# Varying an antibody Fv against flagellar protein FliT

The target is flagellar protein FliT: MMNSEEIISIYEVVSEITDQMLVAAKSQDWEKFSDLESNCAKHIQTLRQEDSPAPLPPQSKEKKIKLIQKILADDREIRVITEPWMAHLSALMRNTGTARKLSNAYGSNRIG

We start from this Fv, with its heavy and light chains each numbered sequentially: VH: QVQLQESGPGLVKPSETLSLTCTVSGFPVSEASWHWVRQAPGKGLEWLGVIDENGNTNYNTPFTSRLTISVDTSKNQFSLKLSSVTAADTAVYYCARMKYGGLEHWGQGTLVTVSS VL: EIVLTQSPDFQSVTPKEKVTITCRASQSVITFLHWYQQKPDQSPKLLIKHAMVLQSGIPSRFSGSGSGTDFTLTINSLEAEDAATYYCQQERNGTVTFGQGTKLEIK

Here is the predicted structure of the unmutated complex.
């Protein structure tokens, strides 16, 4: 079981990774973005398995909340970059007689 | 920018106390954990101990009876005292900061020789 | 106490080759494992923290992987300036330990 300092350290790692993901998304470096996302997922899985329901000390709880807010802000900025691409693809598929074929090939959301 | 600088005598006689100070600039000493690490000539890194943001210390087991780490917030410094030294304590002594995981900032190191 | 065992202790390597250094912990450190580079007469430099997070200013040829007890530092396409001693370090359970070091030399 992780103690409160270890839990906070993992949230800090996630925050650093999401910062780097945002930079990679802005640079359209999708290979680096994908690698960072995989690393982020591993640390989030650690939190799911190890994060105790026990209350954190007040300073640690406040720091955790601030880190989560920053992570969510990065996620929102990343989605602003990535979602217009998906919206563009959807509009293109809606406007063509071959929309069903394109949807079967690309629109499954299986390819990130 | 965070900088750490070790200072203290380079020569200490056997059975005496080795005393070193790390001066921290660019960051409050009260807001991170501060470590001492040493390296005997030609050998690997050996962790001595830490003092955290709350003043709590944790020492590597072989040193628990001889080691004291303390902080002076008014001078933005932290210190090491190692009592009853022998030739085996001859090493380069480093101070280092841990704030976000890992020892991200190190001093340049100071050689302390224990000799008659 | 958590003991870190590195492999190999020493390796002589041709430039541009891939180098793999391993670190095995005697008990789980989760991802609280960090990698350092130390060149002669210099302080150690943090390369990778938390198993896989590359530090600012460190070349992208360096990468880390692993969790639990088995960790790997990889140098893709070794450069001459990478000749150094490499250490893993854990910070779980309120104590710090270092691996014994891996010295890399250039052939």
């Amino acid at each position: 079981m992780m103690n409160s300092e270890e839990i906070i350290s993992i949230y800090e790692v996630v925050s650093e990774i999401t910062d780097q993901m945002l930079v990679a998304a802005k640079s359209q470096d999708w290979e680096k973005f994908s690698d960072l996302e995989s690393n982020c997922a591993k640390h989030i899985q650690t939190l799911r398995q190890e994060d105790s329901p026990a209350p954190l000390p007040p300073q640690s709880k406040e720091k955790k909340i601030k880190l989560i807010q920053k992570i969510l802000a990065d996620d929102r900025e990343i989605r602003v970059i990535t979602e217009p691409w998906m919206a563009h693809l959807s509009a293109l598929m809606r406007n063509t007689g071959t929309a069903r074929k394109l949807s079967n090939a690309y629109g499954s959301n299986r390819i990130g | 920018q965070v900088q750490l600088q070790e200072s203290g005598p380079g020569l200490v006689k056997p059975s005496e106390t080795l005393s070193l100070t790390c001066t921290v600039s660019g960051f409050p000493v009260s807001e991170a954990s501060w470590h001492w690490v040493r390296q005997a000539p030609g050998k690997g890194l050996e962790w001595l101990g830490v003092i955290d943001e709350n003043g709590n210390t944790n020492y590597n087991t072989p040193f628990t009876s001889r080691l004291t780490i303390s902080v002076d917030t008014s001078k933005n410094q932290f210190s090491l005292k190692l009592s009853s030294v022998t030739a085996a304590d001859t090493a380069v002594y480093y101070c280092a900061r841990m704030k976000y995981g890992g020892l991200e900032h190190w001093g340049q190191g100071t050689l302390v020789t224990v000799s008659s | 106490e958590i003991v870190l065992t590195q492999s190999p202790d020493f390796q002589s390597v041709t430039p541009k080759e891939k180098v793999t250094i391993t670190c095995r912990a005697s008990q789980s450190v989760i991802t609280f494992l960090h990698w350092y580079q130390q060149k002669p007469d210099q302080s150690p430099k943090l390369l990778i923290k938390h198993a896989m997070v590359l530090q600012s200013g460190i070349p992208s040829r360096f990468s880390g992987s692993g969790s639990g007890t088995d960790f790997t530092l990889t140098i893709n396409s070794l450069e001459a300036e990478d000749a150094a001693t490499y250490y893993c370090q854990q910070e779980r359970n309120g104590t710090v330990t270092f691996g014994q070091g891996t010295k890399l030399e250039i052939k």

All the structures and binding effects that follow are predicted by computation, and none has been measured.

## Design 1: light F32Y/R92H

Our parent, meaning the best design so far, is the starting Fv. Its light F32, in CDR-L1, rests against target M2, E6 and I10, while light R92, in CDR-L3, grazes target M1 and E6. With tyrosine and histidine in their places, the Fv is predicted to bind more weakly, so we keep the parent. No reliable pose emerges, and we cannot tell whether the added hydroxyl or the lost arginine matters more.

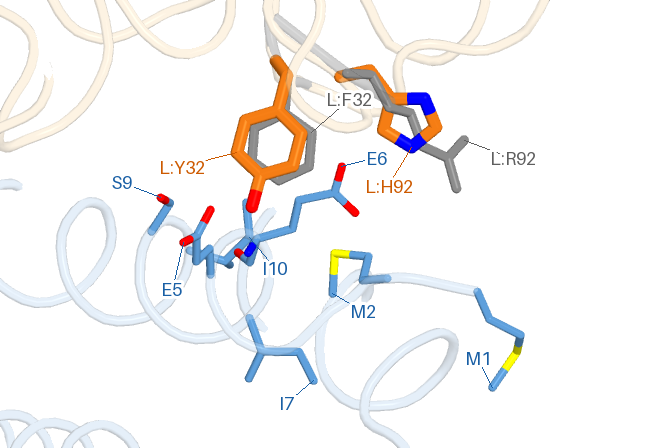
Light F32Y/R92H is laid onto the parent's pose near target M1, M2, E6 and I10, with old side chains gray, new ones orange and target residues blue. These views use one predicted model apiece and draw its polar contacts as dashes; the text follows the consensus of the predictions, so the two can differ.

## Design 2: light N93F

Light N93, in CDR-L3, only brushes target E6. Replacing its small polar amide with a phenyl ring is expected to hurt binding, and the parent stays. The variant cannot be placed with confidence, so the contacts offer no explanation.

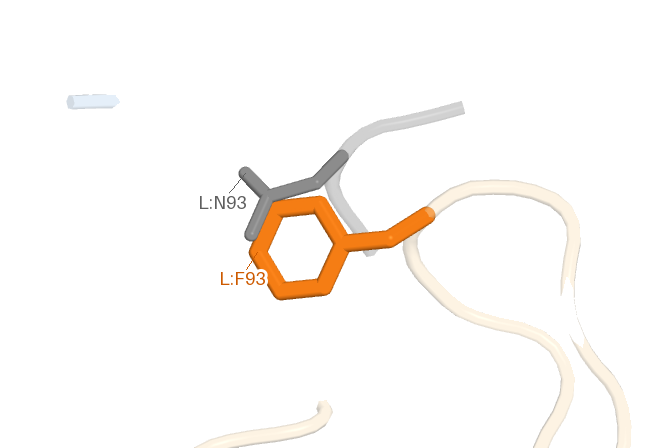
Light N93F is shown with no target residue near enough to draw.

## Design 3: light H50T

Now we move to CDR-L2, where light H50 lies against target V13. Threonine here gives a design predicted to bind more weakly, and we set it aside. Its pose is uncertain, but a short, branched side chain may cover that valine less well than the ring does.

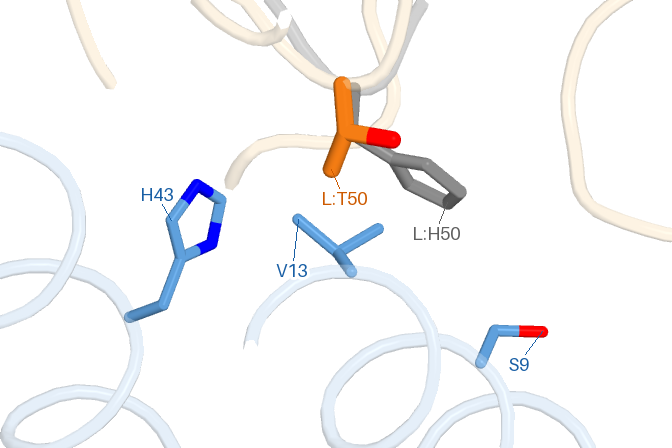
Light H50T appears with target S9, V13 and H43.

## Design 4: light I30V/H50G

Here two side chains shrink together: light I30 in CDR-L1, which touches target M2, and light H50, which touches target V13. The pair is expected to hurt binding, and neither mutation is kept. Lost packing is a plausible cause, though we have no trustworthy pose and cannot separate the two.

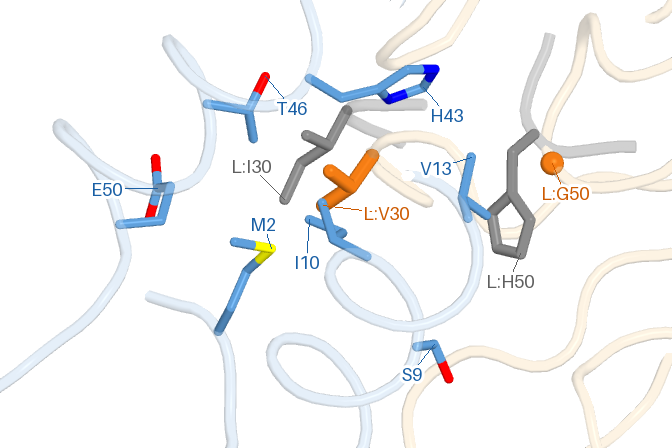
Light I30V/H50G is drawn with target residues including M2, V13 and H43.

## Design 5: light H50Q/N93H

This time light H50, beside target V13, becomes glutamine, and light N93, just within reach of target E6, becomes histidine. Predicted binding is about the same, so the parent stands.

Light Q50 keeps the contact with target V13, hydrogen-bonds to the side chain and backbone of target S9, and makes a backbone hydrogen bond with target H43. Target E6 gains a backbone hydrogen bond with light H93 and a salt bridge with light R92. Why no net gain? Polar groups give up water to pair with each other, and that cost may cancel the benefit.

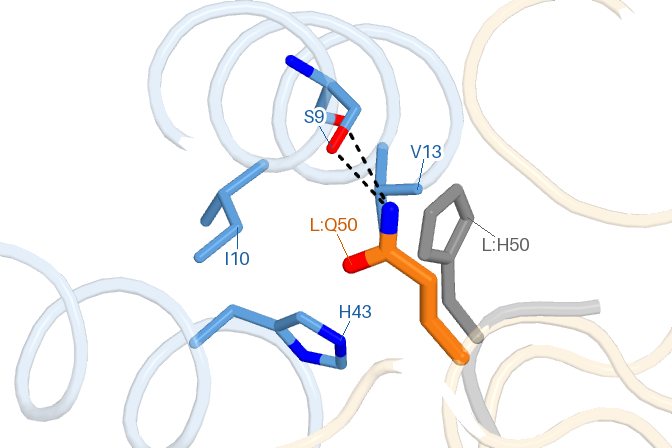
Light H50Q sits among target S9, I10, V13 and H43.

## Design 6: light V53K

Light V53, in CDR-L2, makes a hydrophobic contact with target I17. The lysine variant is predicted to bind more weakly and is dropped. We get no dependable pose, but a charged group is probably a poor neighbor for that isoleucine.

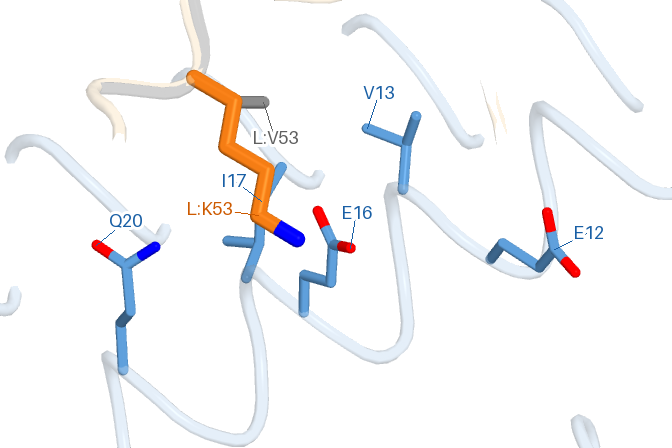
Light V53K is overlaid on the parent's pose, near target V13, E16, I17 and Q20.

## Design 7: heavy Y100A / light I30L

Heavy Y100, in CDR-H3, leans on target E12, and light I30 touches target M2. We cut the tyrosine back to alanine and exchange the isoleucine for leucine. This design is predicted to bind far more tightly, and it becomes the parent.

Heavy A100 still contacts target E12 and adds a backbone hydrogen bond with target S9. Light L30 reaches target E50 as well as M2. Elsewhere, light T31 hydrogen-bonds to target H43, which light M52 no longer touches, and light H50 both packs against and hydrogen-bonds to target S9. Removing the bulky ring may let the surfaces settle together, or leucine's shape may fit better. Since the mutations arrive together, the credit belongs to the pair.

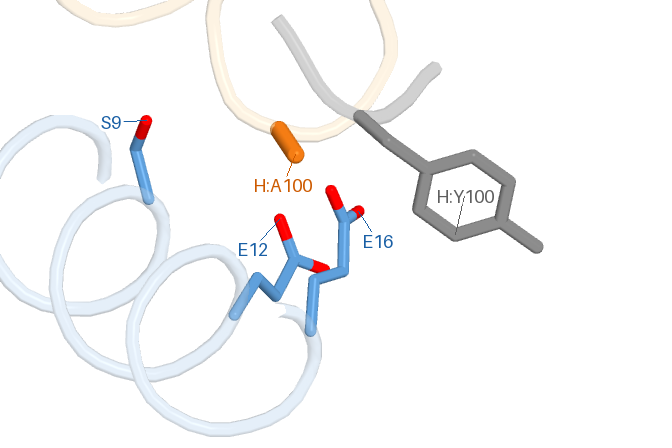
Heavy Y100A is shown beside target S9, E12 and E16.

## Design 8: light K49E

Light K49 is a framework residue that forms a salt bridge with target E16. Reversing its charge is expected to hurt binding, so the lysine stays. Light E49 puts a negative charge close to target E16, and trading attraction for repulsion is the likely cause. Light T31 also loses its hydrogen bond to target H43. New salt bridges, from heavy K99 to target E16 and heavy E53 to target K63, apparently do not compensate.

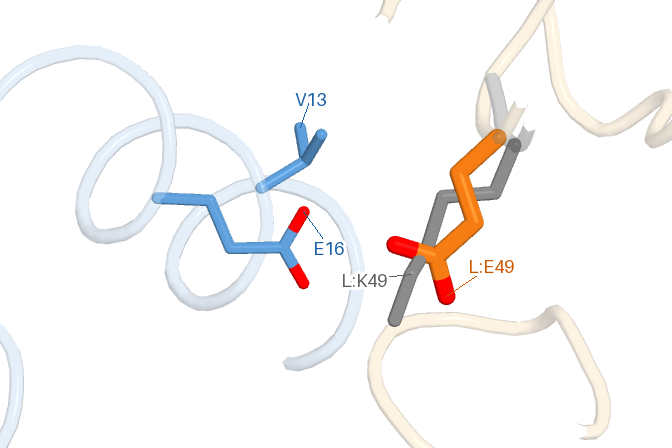
Light K49E appears with target V13 and E16.

## Design 9: light F32Y

We return to light F32, against target M2, E6 and I10, and now make the tyrosine mutation alone. The design is predicted to bind far more weakly, and we retain phenylalanine. There is no reliable pose to inspect, but the only chemical difference is a hydroxyl at the ring's tip. It may find too little room there, or no hydrogen-bond partner.

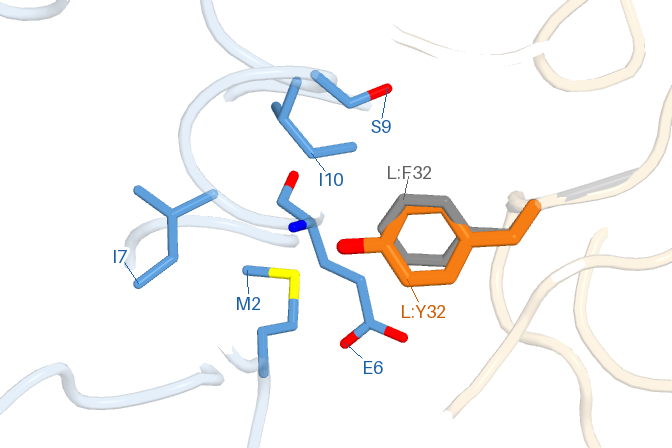
Light F32Y is laid onto the parent's pose among target M2, E6, I7, S9 and I10.

## Design 10: light M52V

In the parent, light M52 of CDR-L2 lies along target N39 and K42. Shortening it to valine leaves predicted binding essentially unchanged, and we stay with methionine. Light V52 reaches only target N39, and light T31 loses its hydrogen bond to target H43. Those lost contacts seem to contribute little.

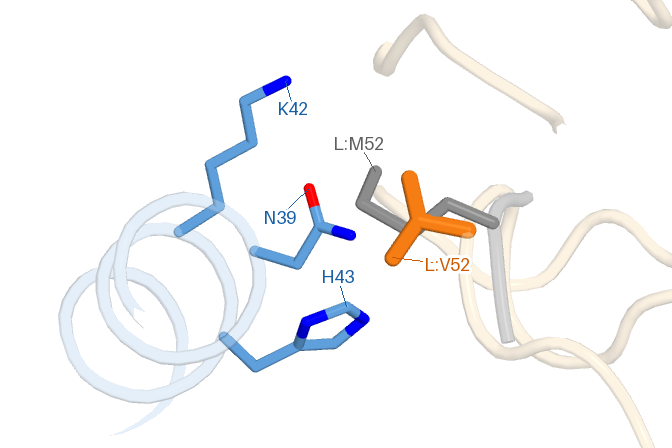
Light M52V is drawn with target N39, K42 and H43.

## Design 11: heavy D52R

Heavy D52, in CDR-H2, has no consistent contact with the target. With arginine there, the Fv is predicted to bind more tightly, giving us a new parent. Heavy R52 packs against target E5 and forms a salt bridge with it, so the gain probably comes from longer reach and complementary charge. Heavy E53 also pairs with target K63, and light H50 picks up target I10, although heavy E104 now sits near the like-charged target E16.

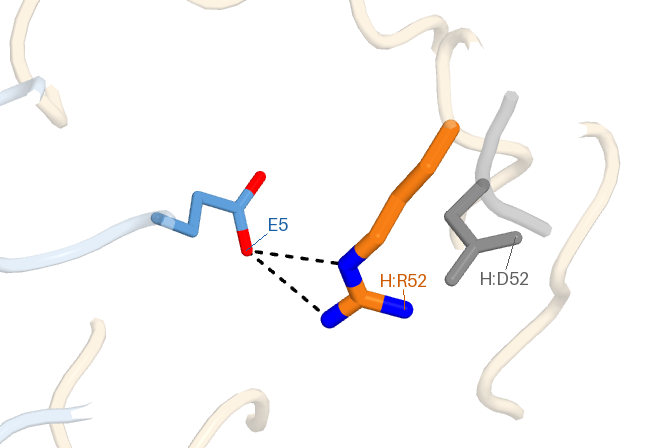
Heavy D52R is shown with target E5.

## Design 12: light F32H

Next, histidine replaces light F32, which still sits against target M2, E6 and I10. Binding is expected to stay about level, and the parent is unchanged. Light H32 touches the same residues. Set beside the tyrosine result, this suggests that the site tolerates some polarity in a flat ring, provided the ring stays compact.

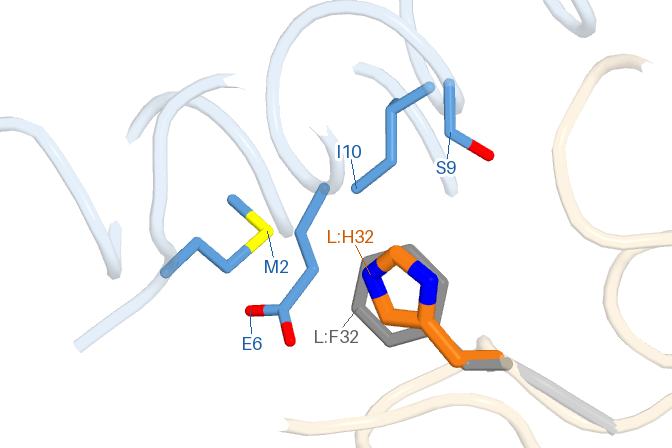
Light F32H appears among target M2, E6, S9 and I10.

## Design 13: heavy R52E

What happens if heavy R52, salt-bridged to target E5, becomes glutamate? The design is predicted to bind more weakly, and arginine is kept. Heavy E52 brings a like charge close to target E5, and light H50 loses contact with target I10. Both acidic residues fare worse than arginine here, which supports the idea that charge matters.

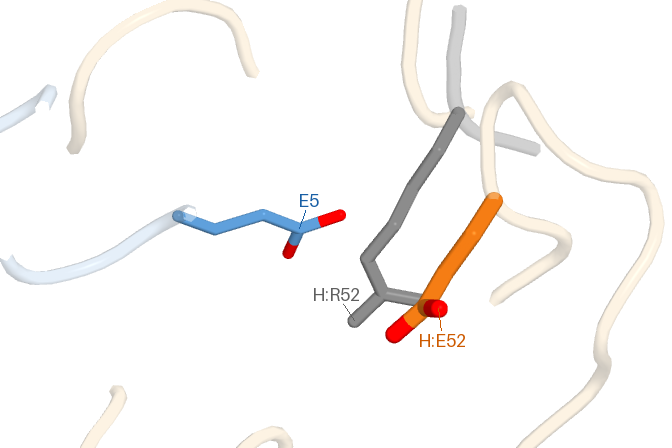
Heavy R52E is drawn beside target E5.

## Design 14: heavy S33R / light H50S

Heavy S33, in CDR-H1, makes no lasting target contact. Light H50 lies against target S9, I10, V13 and H43 and hydrogen-bonds to that serine. Changing them to arginine and serine, respectively, makes little difference to predicted binding, so neither mutation goes forward.

Heavy R33 forms a salt bridge with target E5. Light S50 retains only target V13, which light V53 stops touching. A gain on the heavy chain may offset a loss on the light chain, but neither is tested alone.

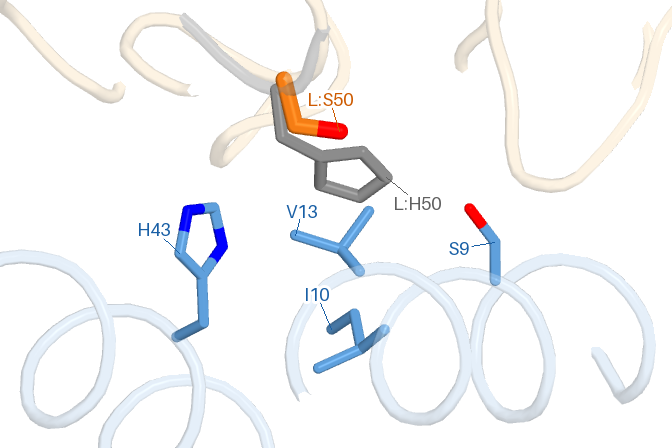
Light H50S is shown with target S9, I10, V13 and H43.

## Design 15: light E91N

Light E91, in CDR-L3, has only glancing contact with target E6 and S9. Replacing it with asparagine is expected to help binding, and this design takes over as parent.

Light N91 merely skims target E6. Heavy A100 trades its backbone hydrogen bond with target S9 for packing, heavy E53 loses its salt bridge to target K63, and light T31 stops packing against target H43. These contacts do not explain the gain. One possibility is that removing a negative charge eases repulsion from target E6.

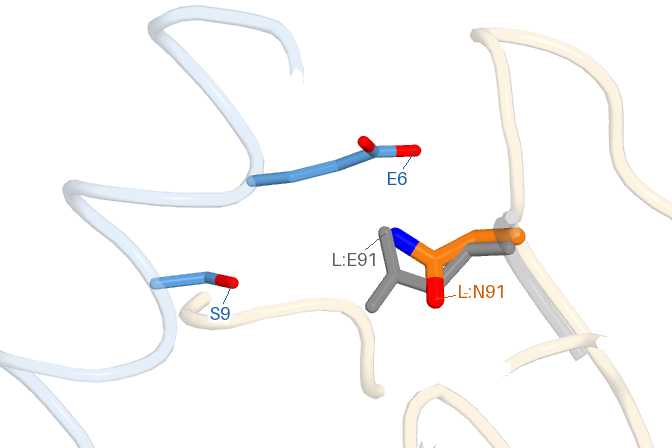
Light E91N appears with target E6 and S9.

## Design 16: light V53L

Light V53 now touches target V13 and I17. With the larger leucine, the design is predicted to bind about as tightly as the parent, which we keep. Light L53 holds both contacts and adds target E16, and heavy E53 regains its salt bridge to target K63. Meanwhile light H50 loses target I10 and its backbone hydrogen bond with target H43, so the changes may balance out.

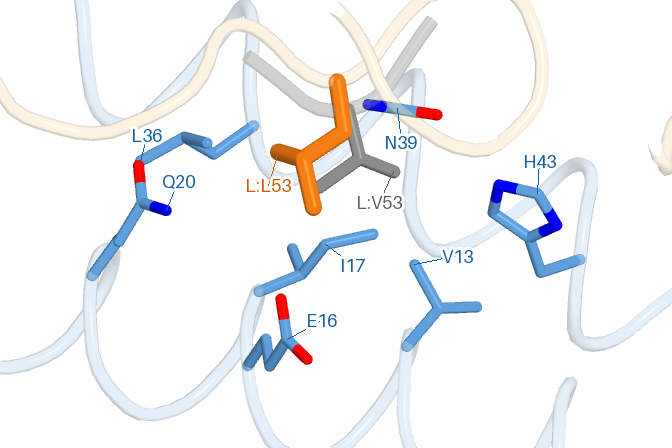
Light V53L is drawn with target residues including V13, E16 and I17.

## Design 17: light H50D/L54N

Light H50 contacts target S9, I10, V13 and H43, while light L54, also in CDR-L2, has a backbone hydrogen bond with target Q20. Aspartate and asparagine in their places are expected to hurt binding, and we discard the pair.

Light N54 preserves the backbone bond. Light D50 still touches target V13 and H43, hydrogen-bonding to the latter, but gives up S9 and I10. Light M52 also loses target H43, and light V53 loses target V13. Thinner packing across the loop is a likely reason, though either mutation could contribute.

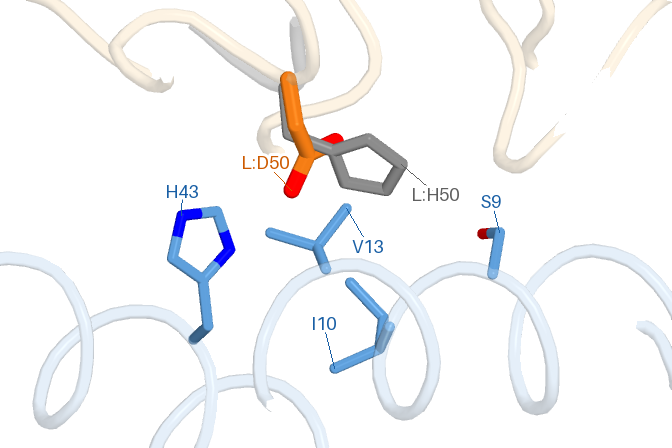
Light H50D sits beside target S9, I10, V13 and H43.

## Design 18: light V53M

Here methionine replaces light V53, which rests on target V13 and I17. This Fv is predicted to bind more weakly, so valine remains.

Light M53 touches target E16 and I17 but leaves V13. Backbone hydrogen bonds from light H50 to target H43 and from light L54 to target Q20 disappear, as does the contact of light M52 with target H43. Heavy K99 does gain a salt bridge with target E16. Still, the long side chain seems to unsettle CDR-L2 more than leucine does.

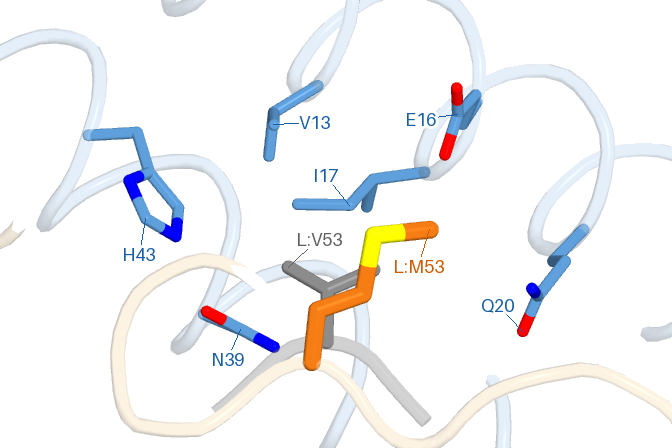
Light V53M is shown with target residues including V13, E16, I17, Q20 and H43.

## Heavy D52R/Y100A with light I30L/E91N

The best overall is design 15, which carries these four mutations and is predicted to bind far more tightly than the starting Fv. Its modelled interface is moderately confident, so treat individual contacts with some caution.

Here is its sequence: VH: QVQLQESGPGLVKPSETLSLTCTVSGFPVSEASWHWVRQAPGKGLEWLGVIRENGNTNYNTPFTSRLTISVDTSKNQFSLKLSSVTAADTAVYYCARMKAGGLEHWGQGTLVTVSS VL: EIVLTQSPDFQSVTPKEKVTITCRASQSVLTFLHWYQQKPDQSPKLLIKHAMVLQSGIPSRFSGSGSGTDFTLTINSLEAEDAATYYCQQNRNGTVTFGQGTKLEIK

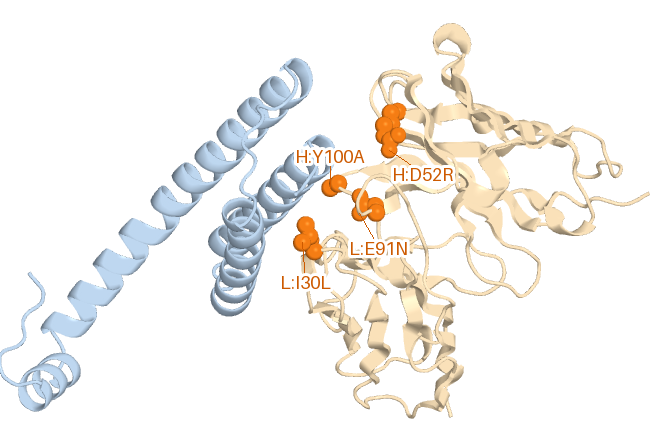
The whole final complex shows FliT in pale blue and the Fv in pale orange, with the side chains of heavy D52R/Y100A and light I30L/E91N as orange spheres.

So what does FliT want from a binder? The predictions favor close light-chain packing over target M2 and the helical residues I10, V13, I17 and H43. That means a compact ring, phenylalanine or histidine, at light 32, and a branched hydrophobic residue, valine or leucine, at light 53. At light 50, nothing tried improves on histidine, and glutamine and serine match it only in designs with a second mutation. Light 52 is more forgiving, accepting methionine or valine. Alanine at heavy 100 and leucine at light 30, taken together, give the largest predicted gain.

Around that packing, the predictions favor charges that suit the target's glutamates: arginine at heavy 52 for target E5, lysine at light 49 for target E16, and neutral asparagine at light 91 near target E6, which pairs with light R92. They disfavor acidic residues at heavy 52, light 49 and light 91, along with tyrosine at light 32, threonine at light 50, lysine or methionine at light 53, and phenylalanine at light 93.